The target is a nucleotidyltransferase domain-containing protein from a Chloroflexota bacterium, possibly just one domain of it.

Target sequence: MPTKIKRQIELSQTSTQRLRAPARTKQQIDPRVRRALLRLKRSLQEIYGARFRGLYLYGSYARGDARPDSDVDTVIALAGKVQPFRELDRLSQTLSDLCLQSDLLIATYPIPATWLRKRASPLFENIRREGVLL

The site combines a helical stretch running from the target's P84 to L100, a strand from L105 to Y109, and a patch around W115, R119 and S121. It offers hydrophobic side chains interspersed with polar and charged ones.

The binder is an 85-residue helical minibinder that meets this site mainly through helices 1 and 4, with some help from helix 5.

Starting design: QSYREKIRRAFFRLVSSPNAEKIIKEIYSDYEKGKSLKEILKKYSKSYKDEIYMAASVKILEENMEFYKELVKELEKIFDEEDDD

Modelled complex:
Amino acid sequence: MPTKIKRQIELSQTSTQRLRAPARTKQQIDPRVRRALLRLKRSLQEIYGARFRGLYLYGSYARGDARPDSDVDTVIALAGKVQPFRELDRLSQTLSDLCLQSDLLIATYPIPATWLRKRASPLFENIRREGVLL
Amino acid sequence: QSYREKIRRAFFRLVSSPNAEKIIKEIYSDYEKGKSLKEILKKYSKSYKDEIYMAASVKILEENMEFYKELVKELEKIFDEEDDD
Repeated sequence: MPTKIKRQIELSQTSTQRLRAPARTKQQIDPRVRRALLRLKRSLQEIYGARFRGLYLYGSYARGDARPDSDVDTVIALAGKVQPFRELDRLSQTLSDLCLQSDLLIATYPIPATWLRKRASPLFENIRREGVLL
Repeated sequence: QSYREKIRRAFFRLVSSPNAEKIIKEIYSDYEKGKSLKEILKKYSKSYKDEIYMAASVKILEENMEFYKELVKELEKIFDEEDDD
């Protein structure tokens, strides 16, 4: 079993142990990443209005162990039903422009806000524990 | 071209773990043999289904293959049944 999937499964099965460091605040993340993500947040607020429920940073930039070529891993929480491929298609120009302007590879994944609050998968538990809310 | 490729590569890394890609190939093989996606998906854990769903959603954008659309639809049915609780 590939290490990444095995670790996600093991974290879900041992979630009470909390083996990772506390999430960084947004003031502690790389300033270039923070600025880019605040611009993304503004665009998301304009596009989605009240349906927008949050932009979360996770992964290496949230943990503080990113390399210069690391992707910026984010999740977009939206109210109601979400089909990720439709929302990604809708956001494609916004994300392309931001990645070019910031010289960052910003990966994002739109999900229902209820999944971020409640879903038991290791990914969502990690984001709840260690994610940085922009 | 380069803007979409950069976004696609970033999403591909995020949601296309090597394990998820291997699993999707196994699902496709069983599907081609005539098994229903509902039956095939029963053997995967909830966290694997989440990984498969995310990877398949990106694959729809990249390849527009009917299999990925059917896989995403079946997973959405499963998730809706789980979320009705």

All structures and outcomes here come from computation, not experiment. Each step changes the binder and compares the result with the baseline, the best design up to that point.

## Step 1: R9F and Y48Q

Problem: Do R9F and Y48Q strengthen binding to the target?

Solution: No, predicted binding stays about the same. Position 9, in helix 1, has no lasting target contact as arginine or phenylalanine. In helix 4, Y48 only grazes the target's M1, and glutamine loses even that. Neither position appears to contribute much, and the starting design remains the baseline.

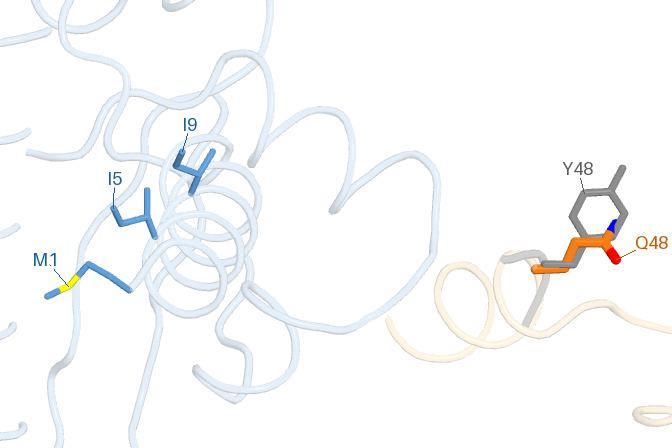
Y48Q near the target's M1, I5 and I9, with the old side chain gray, the new one orange and target residues blue. The close-ups each come from a single predicted structure, whose polar contacts are dashed; the text goes by what most predictions agree on, which may be fewer bonds.

## Step 2: I7N and N19M

Problem: After I7N and N19M, does binding go down?

Solution: Yes, it is predicted to go down. I7, in helix 1, rests against the target's S96, while N19, in helix 2, hardly reaches the target's M1. The variant cannot be placed reliably on the target. Losing the hydrophobic isoleucine is the likelier cause, though the changes are not tested separately. Both are dropped.

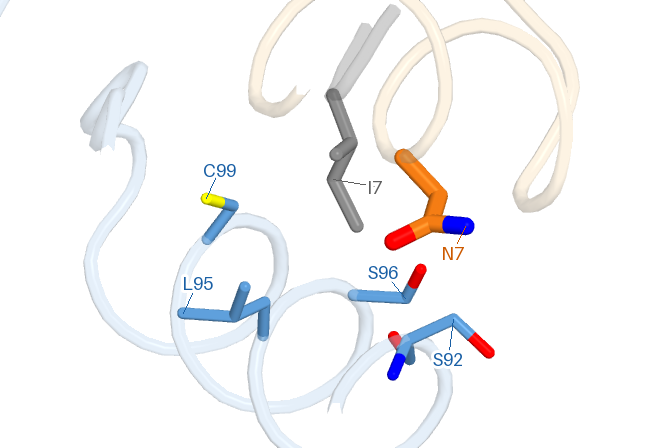
I7N beside the target's S92, L95, S96 and C99.

## Step 3: L61A

Problem: Is L61A a neutral change as far as binding goes?

Solution: No, it is predicted to be highly detrimental. L61, in helix 4, lies against the target's F85, L88 and D89, and with alanine there is no dependable model of the complex. A methyl group probably cannot cover the hydrophobic surface that leucine does. The baseline keeps L61.

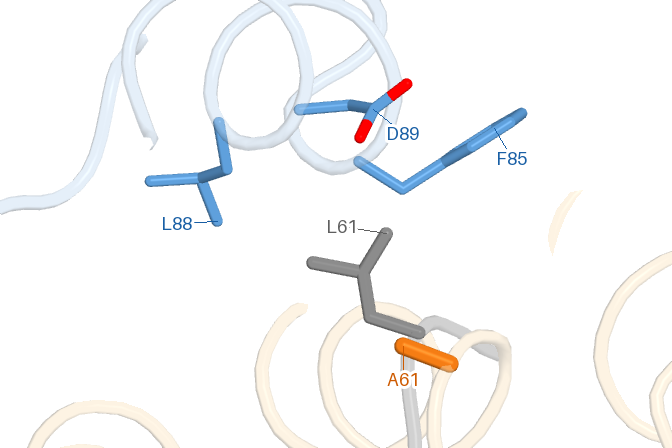
L61A laid onto the earlier design's pose, with the target's F85, L88 and D89.

## Step 4: L61R

Problem: Is there any binding benefit from L61R?

Solution: None, it is a major liability in the prediction. Arginine is long and could in principle pair with the target's D89, yet the binder again finds no convincing position. This suggests that the spot beside the target's F85 and L88 needs hydrophobic bulk, which length and charge cannot replace. Leucine stays.

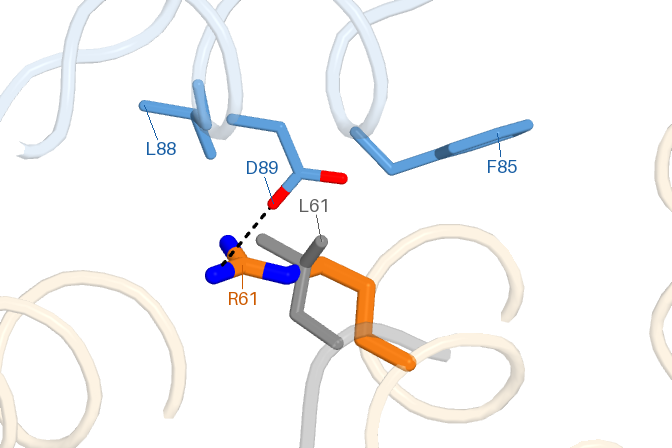
L61R next to the target's F85, L88 and D89.

## Step 5: F11H and L61D

Problem: After F11H and L61D, how well does this binder bind?

Solution: Far less well than before, by the prediction. F11, in helix 1, sits against the target's L88, L95 and A107, and L61D brings a negative charge toward the target's D89. The variant's placement is uncertain. Since other replacements of L61 are very damaging alone, this step says little about histidine at 11. Neither change is kept.

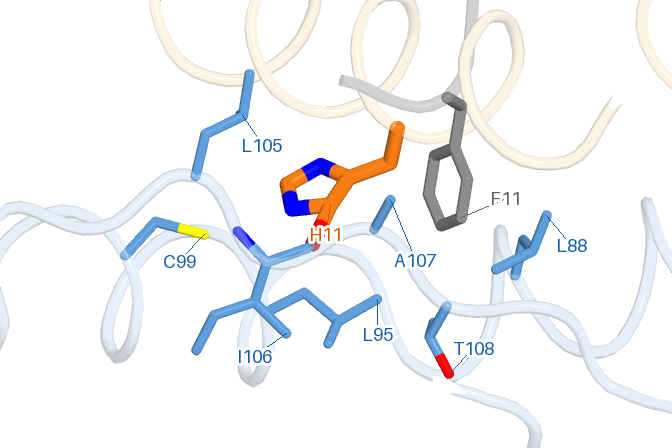
F11H among the target's L88, L95 and strand residues L105 to T108.

## Step 6: P18A and D50W

Problem: Do P18A and D50W tighten the binder's hold on the target?

Solution: No, modelled binding gets weaker. P18 is a loop residue with no regular target contact. D50, in helix 4, forms a salt bridge with the target's R119 and a hydrogen bond with its S121. Tryptophan is bulky and has no carboxylate, which may be why no trustworthy pose emerges, although an effect of P18A on the loop cannot be excluded. The baseline stands.

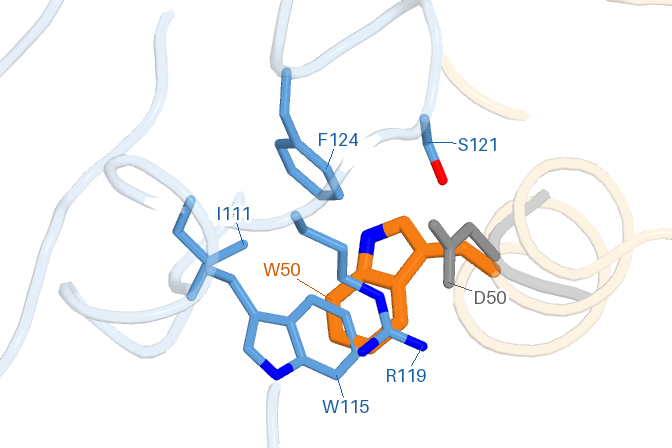
D50W laid onto the earlier design's pose, near the target's W115, R119 and S121.

## Step 7: F11N

Problem: Once F11N is made, does binding fall?

Solution: No, predicted binding rises sharply instead. Phenylalanine's hydrophobic contacts with the target's L88, L95 and A107 give way to a hydrogen bond from asparagine to the backbone of the target's T108. A strand can expose backbone groups that need a polar partner, and a small amide probably serves them better than a large ring. A hydrophobic contact is not always the best use of a position. F11N enters the baseline.

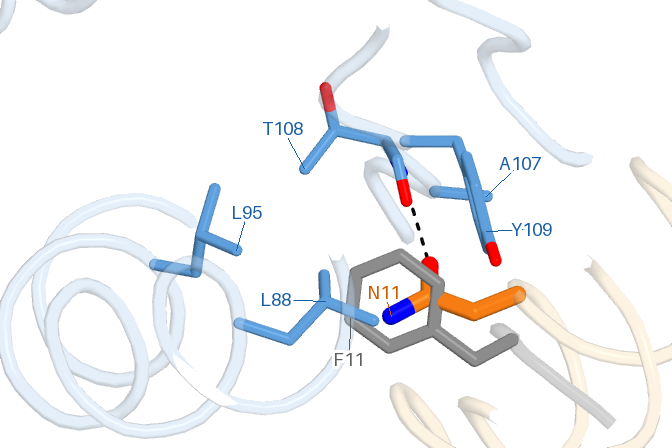
F11N with the target's L88, L95, A107, T108 and Y109.

## Step 8: R9E and N11Q

Problem: Are R9E and N11Q neutral for binding?

Solution: No, together they are predicted to be beneficial. Glutamine, longer by a methylene, keeps the hydrogen bond to the target's T108 backbone and also reaches its L88 and A107. Position 9 still stays clear of the target.

Elsewhere, the binder's Y3 and R8 gain hydrogen bonds to the target's D103 and S92, respectively, and its S57 settles against the target's F85, while its D80 loses a salt bridge with the target's K81. Glutamine's mix of bonding and packing is a plausible explanation, but its effect is not separated from that of R9E. Both changes join the baseline.

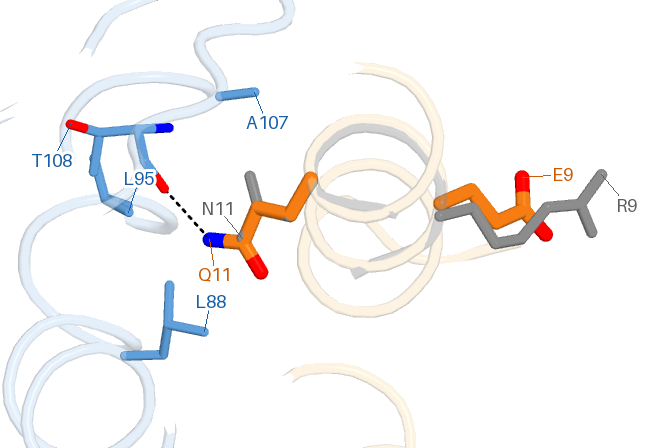
N11Q and R9E, with the target's L88, L95, A107 and T108.

## Step 9: E76M

Problem: Does E76M bring any binding benefit?

Solution: None, it is a predicted liability. E76, in helix 5, hydrogen-bonds to the target's Q83, whereas methionine merely leans on it. The binder's S57 and L61 gain packing against the target's P84 and F85, but its Y3 and Q11 lose their hydrogen bonds and its S47 leaves the target's S121. The polar link to Q83 may help keep the whole binder aligned. E76 is retained.

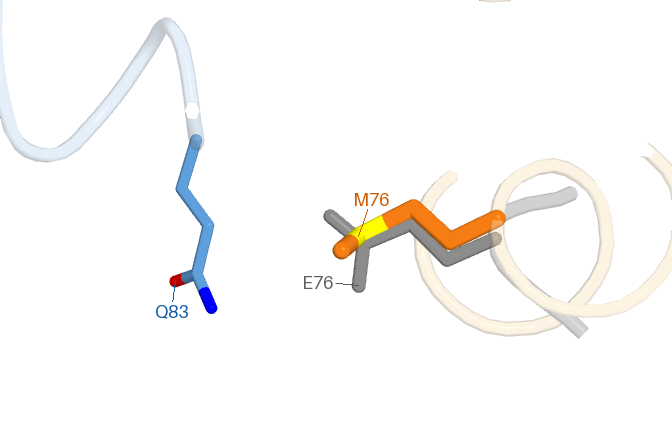
E76M beside the target's Q83.

## Step 10: A20I

Problem: With A20I, how well does the binder bind?

Solution: Probably about as well as before. Position 20, in helix 2, makes no sustained target contact with either side chain, so the added hydrophobic bulk has nothing on the target to cover. The binder's S47 slips off the target's S121 at no evident cost. The baseline is unchanged.

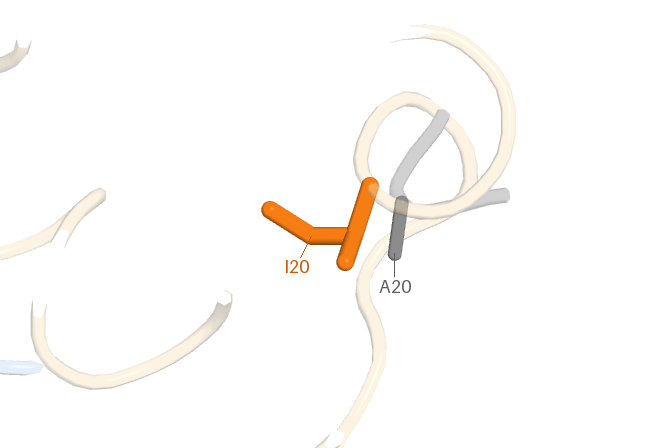
A20I, with no target residue close enough to be drawn.

## Step 11: R13K

Problem: Does R13K strengthen binding?

Solution: No, computed binding stays about the same. R13, in helix 1, forms a salt bridge with the target's D71. The shorter lysine keeps the positive charge but only brushes D71, so this bridge seems to matter little. The baseline keeps arginine.

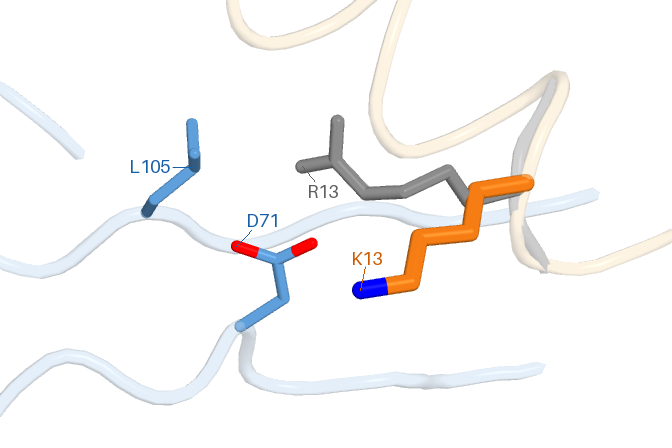
R13K near the target's D71 and L105.

## Step 12: L14Q and I24L

Problem: Does binding decline after L14Q and I24L?

Solution: No, it is predicted to stay level. L14, in helix 1, contacts the target's D73 and A107. Glutamine keeps the A107 contact, lies against the target's Y58, and hydrogen-bonds to both Y58 and the T74 backbone. Position 24, in helix 2, is away from the target either way. The new bonds may only repay the cost of taking an amide out of water. Neither change is adopted.

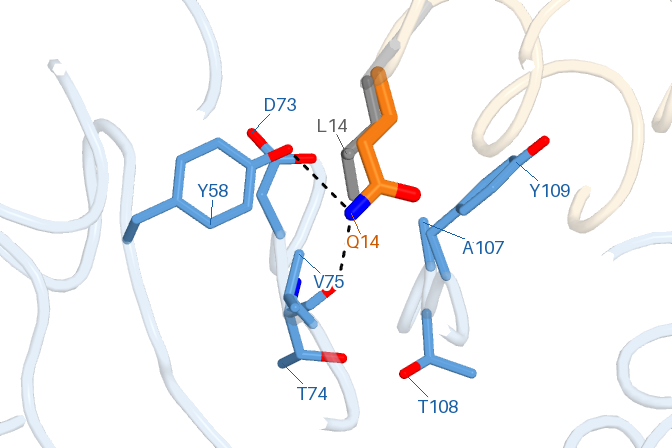
L14Q with the target's Y58, D73, T74 and A107.

## Step 13: Y3W

Problem: Is Y3W a neutral change for binding?

Solution: Yes, neutral in the prediction. Y3, near the start of helix 1, covers the target's C99 and L100 and hydrogen-bonds to its D103. Tryptophan gives up that bond but spreads onto the target's L104 and L105, and the binder's D80 regains its salt bridge with the target's K81. Gains and losses apparently balance, and tyrosine stays.

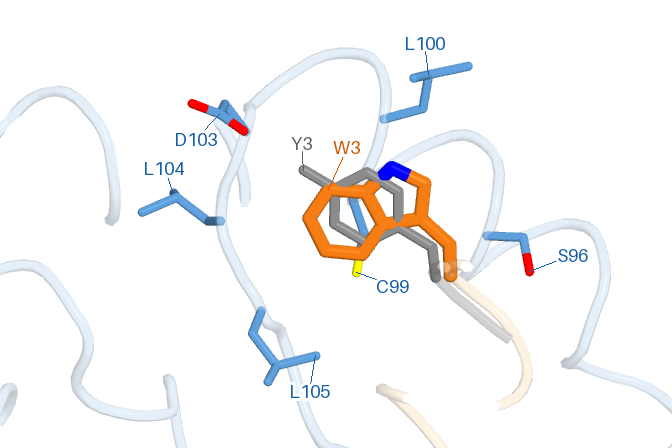
Y3W against the target's C99, L100, D103, L104 and L105.

## Step 14: R4E and L14Q

Problem: Is anything gained in binding from R4E and L14Q?

Solution: No benefit and no harm are predicted. R4, in helix 1, touches the target's S92 and hydrogen-bonds to its Q93, while glutamate only skims S92, Q93 and S96. The binder's R8 also loses its bond to S92, and Q14 repeats its contacts from step 12. These arginine hydrogen bonds look dispensable, unless Q14 offsets their loss. The baseline does not move.

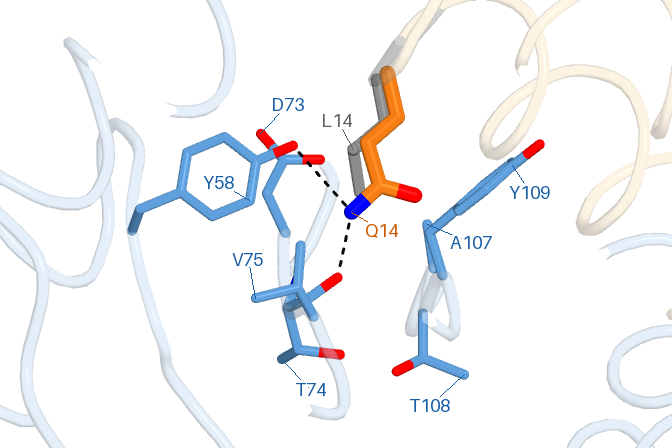
L14Q beside the target's Y58, T74, A107 and neighboring residues.

## Step 15: A10I and Q11Y

Problem: How well does the binder bind after A10I and Q11Y?

Solution: Probably far less well than before. The binder shifts on the target. A10 rests on the target's L105, but isoleucine there has no stable contact. Tyrosine at 11 trades glutamine's partners for the target's L95, C99 and L105 and a hydrogen bond to the I106 backbone.

The binder's Y3 loses its hold on the target's C99, L100 and D103, and new contacts, including a salt bridge from the binder's R8 to the target's D89, do not compensate. Added bulk likely pushes helix 1 out of place, though either change could be responsible. Both are discarded.

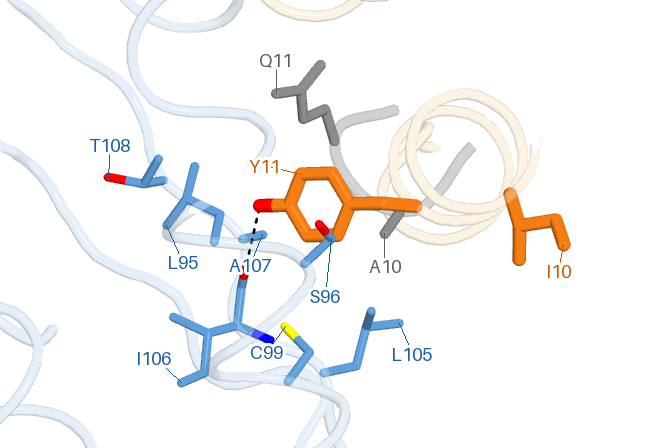
Q11Y and A10I, with the old binder laid onto the new pose, near the target's L95, C99, L105 and I106.

## Step 16: L14M

Problem: Does L14M make binding stronger?

Solution: No, it is expected to stay about the same. Leucine touches the target's D73 and A107, whereas the flexible methionine extends over its Y58, A107, T108 and Y109, with a backbone hydrogen bond to Y58. Meanwhile the binder's Q11 loses contact with A107. As with glutamine, position 14 seems tolerant without offering a gain. Leucine remains.

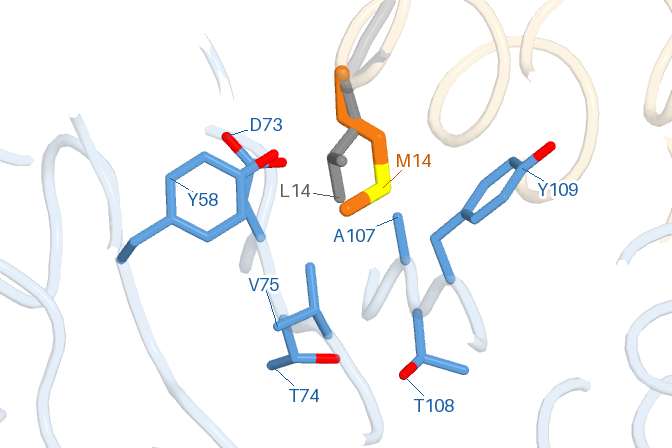
L14M with the target's Y58, D73, A107, T108 and Y109.

## Step 17: E76K and F79D

Problem: Following E76K and F79D, does binding drop?

Solution: Yes, predicted binding drops steeply. Both positions lie in helix 5. Lysine loses E76's hydrogen bond to the target's Q83, and aspartate exchanges F79's packing on the target's W115 for a salt bridge with its R119. The binder's R4, R8 and S57 lose contacts too. The new charge pair evidently cannot replace what is removed, though the blame cannot be divided between the changes. The baseline keeps E76 and F79.

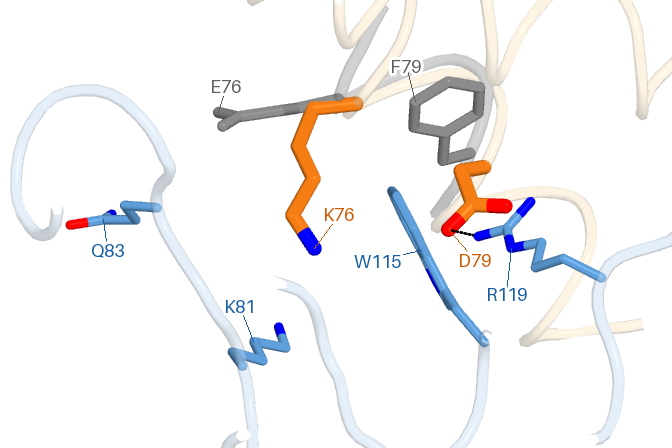
F79D and E76K, with the target's K81, Q83, W115 and R119.

## Step 18: S57A

Problem: Is S57A neutral as far as binding goes?

Solution: No, the prediction is that it is very detrimental. S57, in helix 4, sits against the target's F85, and with alanine the binder has no reliable placement. Only a hydroxyl is removed, and that packing contact does not explain so large an effect. Serine stays.

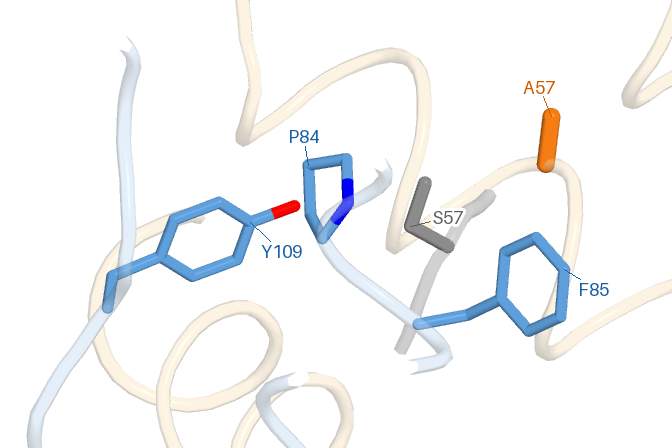
S57A laid onto the earlier design's pose, with the target's P84, F85 and Y109.

## The resulting design

The best design is the baseline from step 8, which differs from the start by R9E and F11Q. It is predicted to bind far better than the starting design, and its interface is modelled with confidence.

Final design: QSYREKIREAQFRLVSSPNAEKIIKEIYSDYEKGKSLKEILKKYSKSYKDEIYMAASVKILEENMEFYKELVKELEKIFDEEDDD

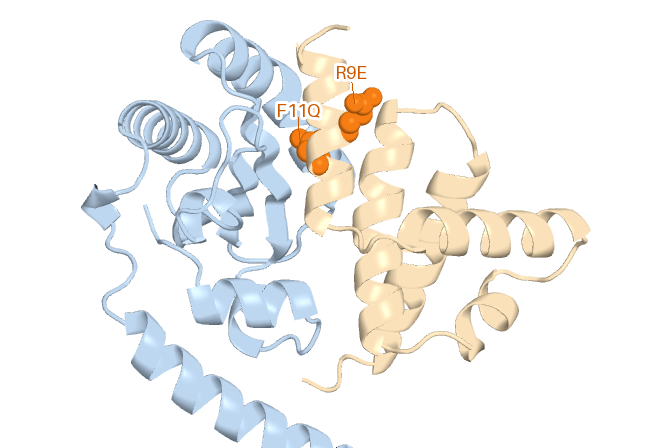
The whole final complex, with the target pale blue, the binder pale orange and the side chains that differ from the start as orange spheres.

## What this target wants

In helix 1, the predictions favor an amide at binder position 11 that can hydrogen-bond to the target's T108 backbone. Asparagine provides this, and glutamine also reaches the target's L88 and A107. Around it, they favor an aromatic residue at 3 over the target's C99 and L100 and, on the evidence of paired changes only, a hydrophobic residue at 7 and a small one at 10.

In helix 4, they favor leucine at 61 against the target's L88 and D89, and serine at 57 against its F85. The binder's Y53 and M54 also cover the target's W115 and Y109, respectively, but are untested. In helix 5, glutamate at 76 is favored as a partner for the target's Q83. Paired changes further support aspartate at 50 for the target's R119 and S121, and phenylalanine at 79 for its W115.

The predictions argue against shrinking or charging position 61, crowding positions 10 and 11, and removing the polar groups at 50, 57 or 76. Binder positions 4, 13 and 14 tolerate the replacements tried, and changes away from the interface at 20, 24 and 48 bring no predicted gain.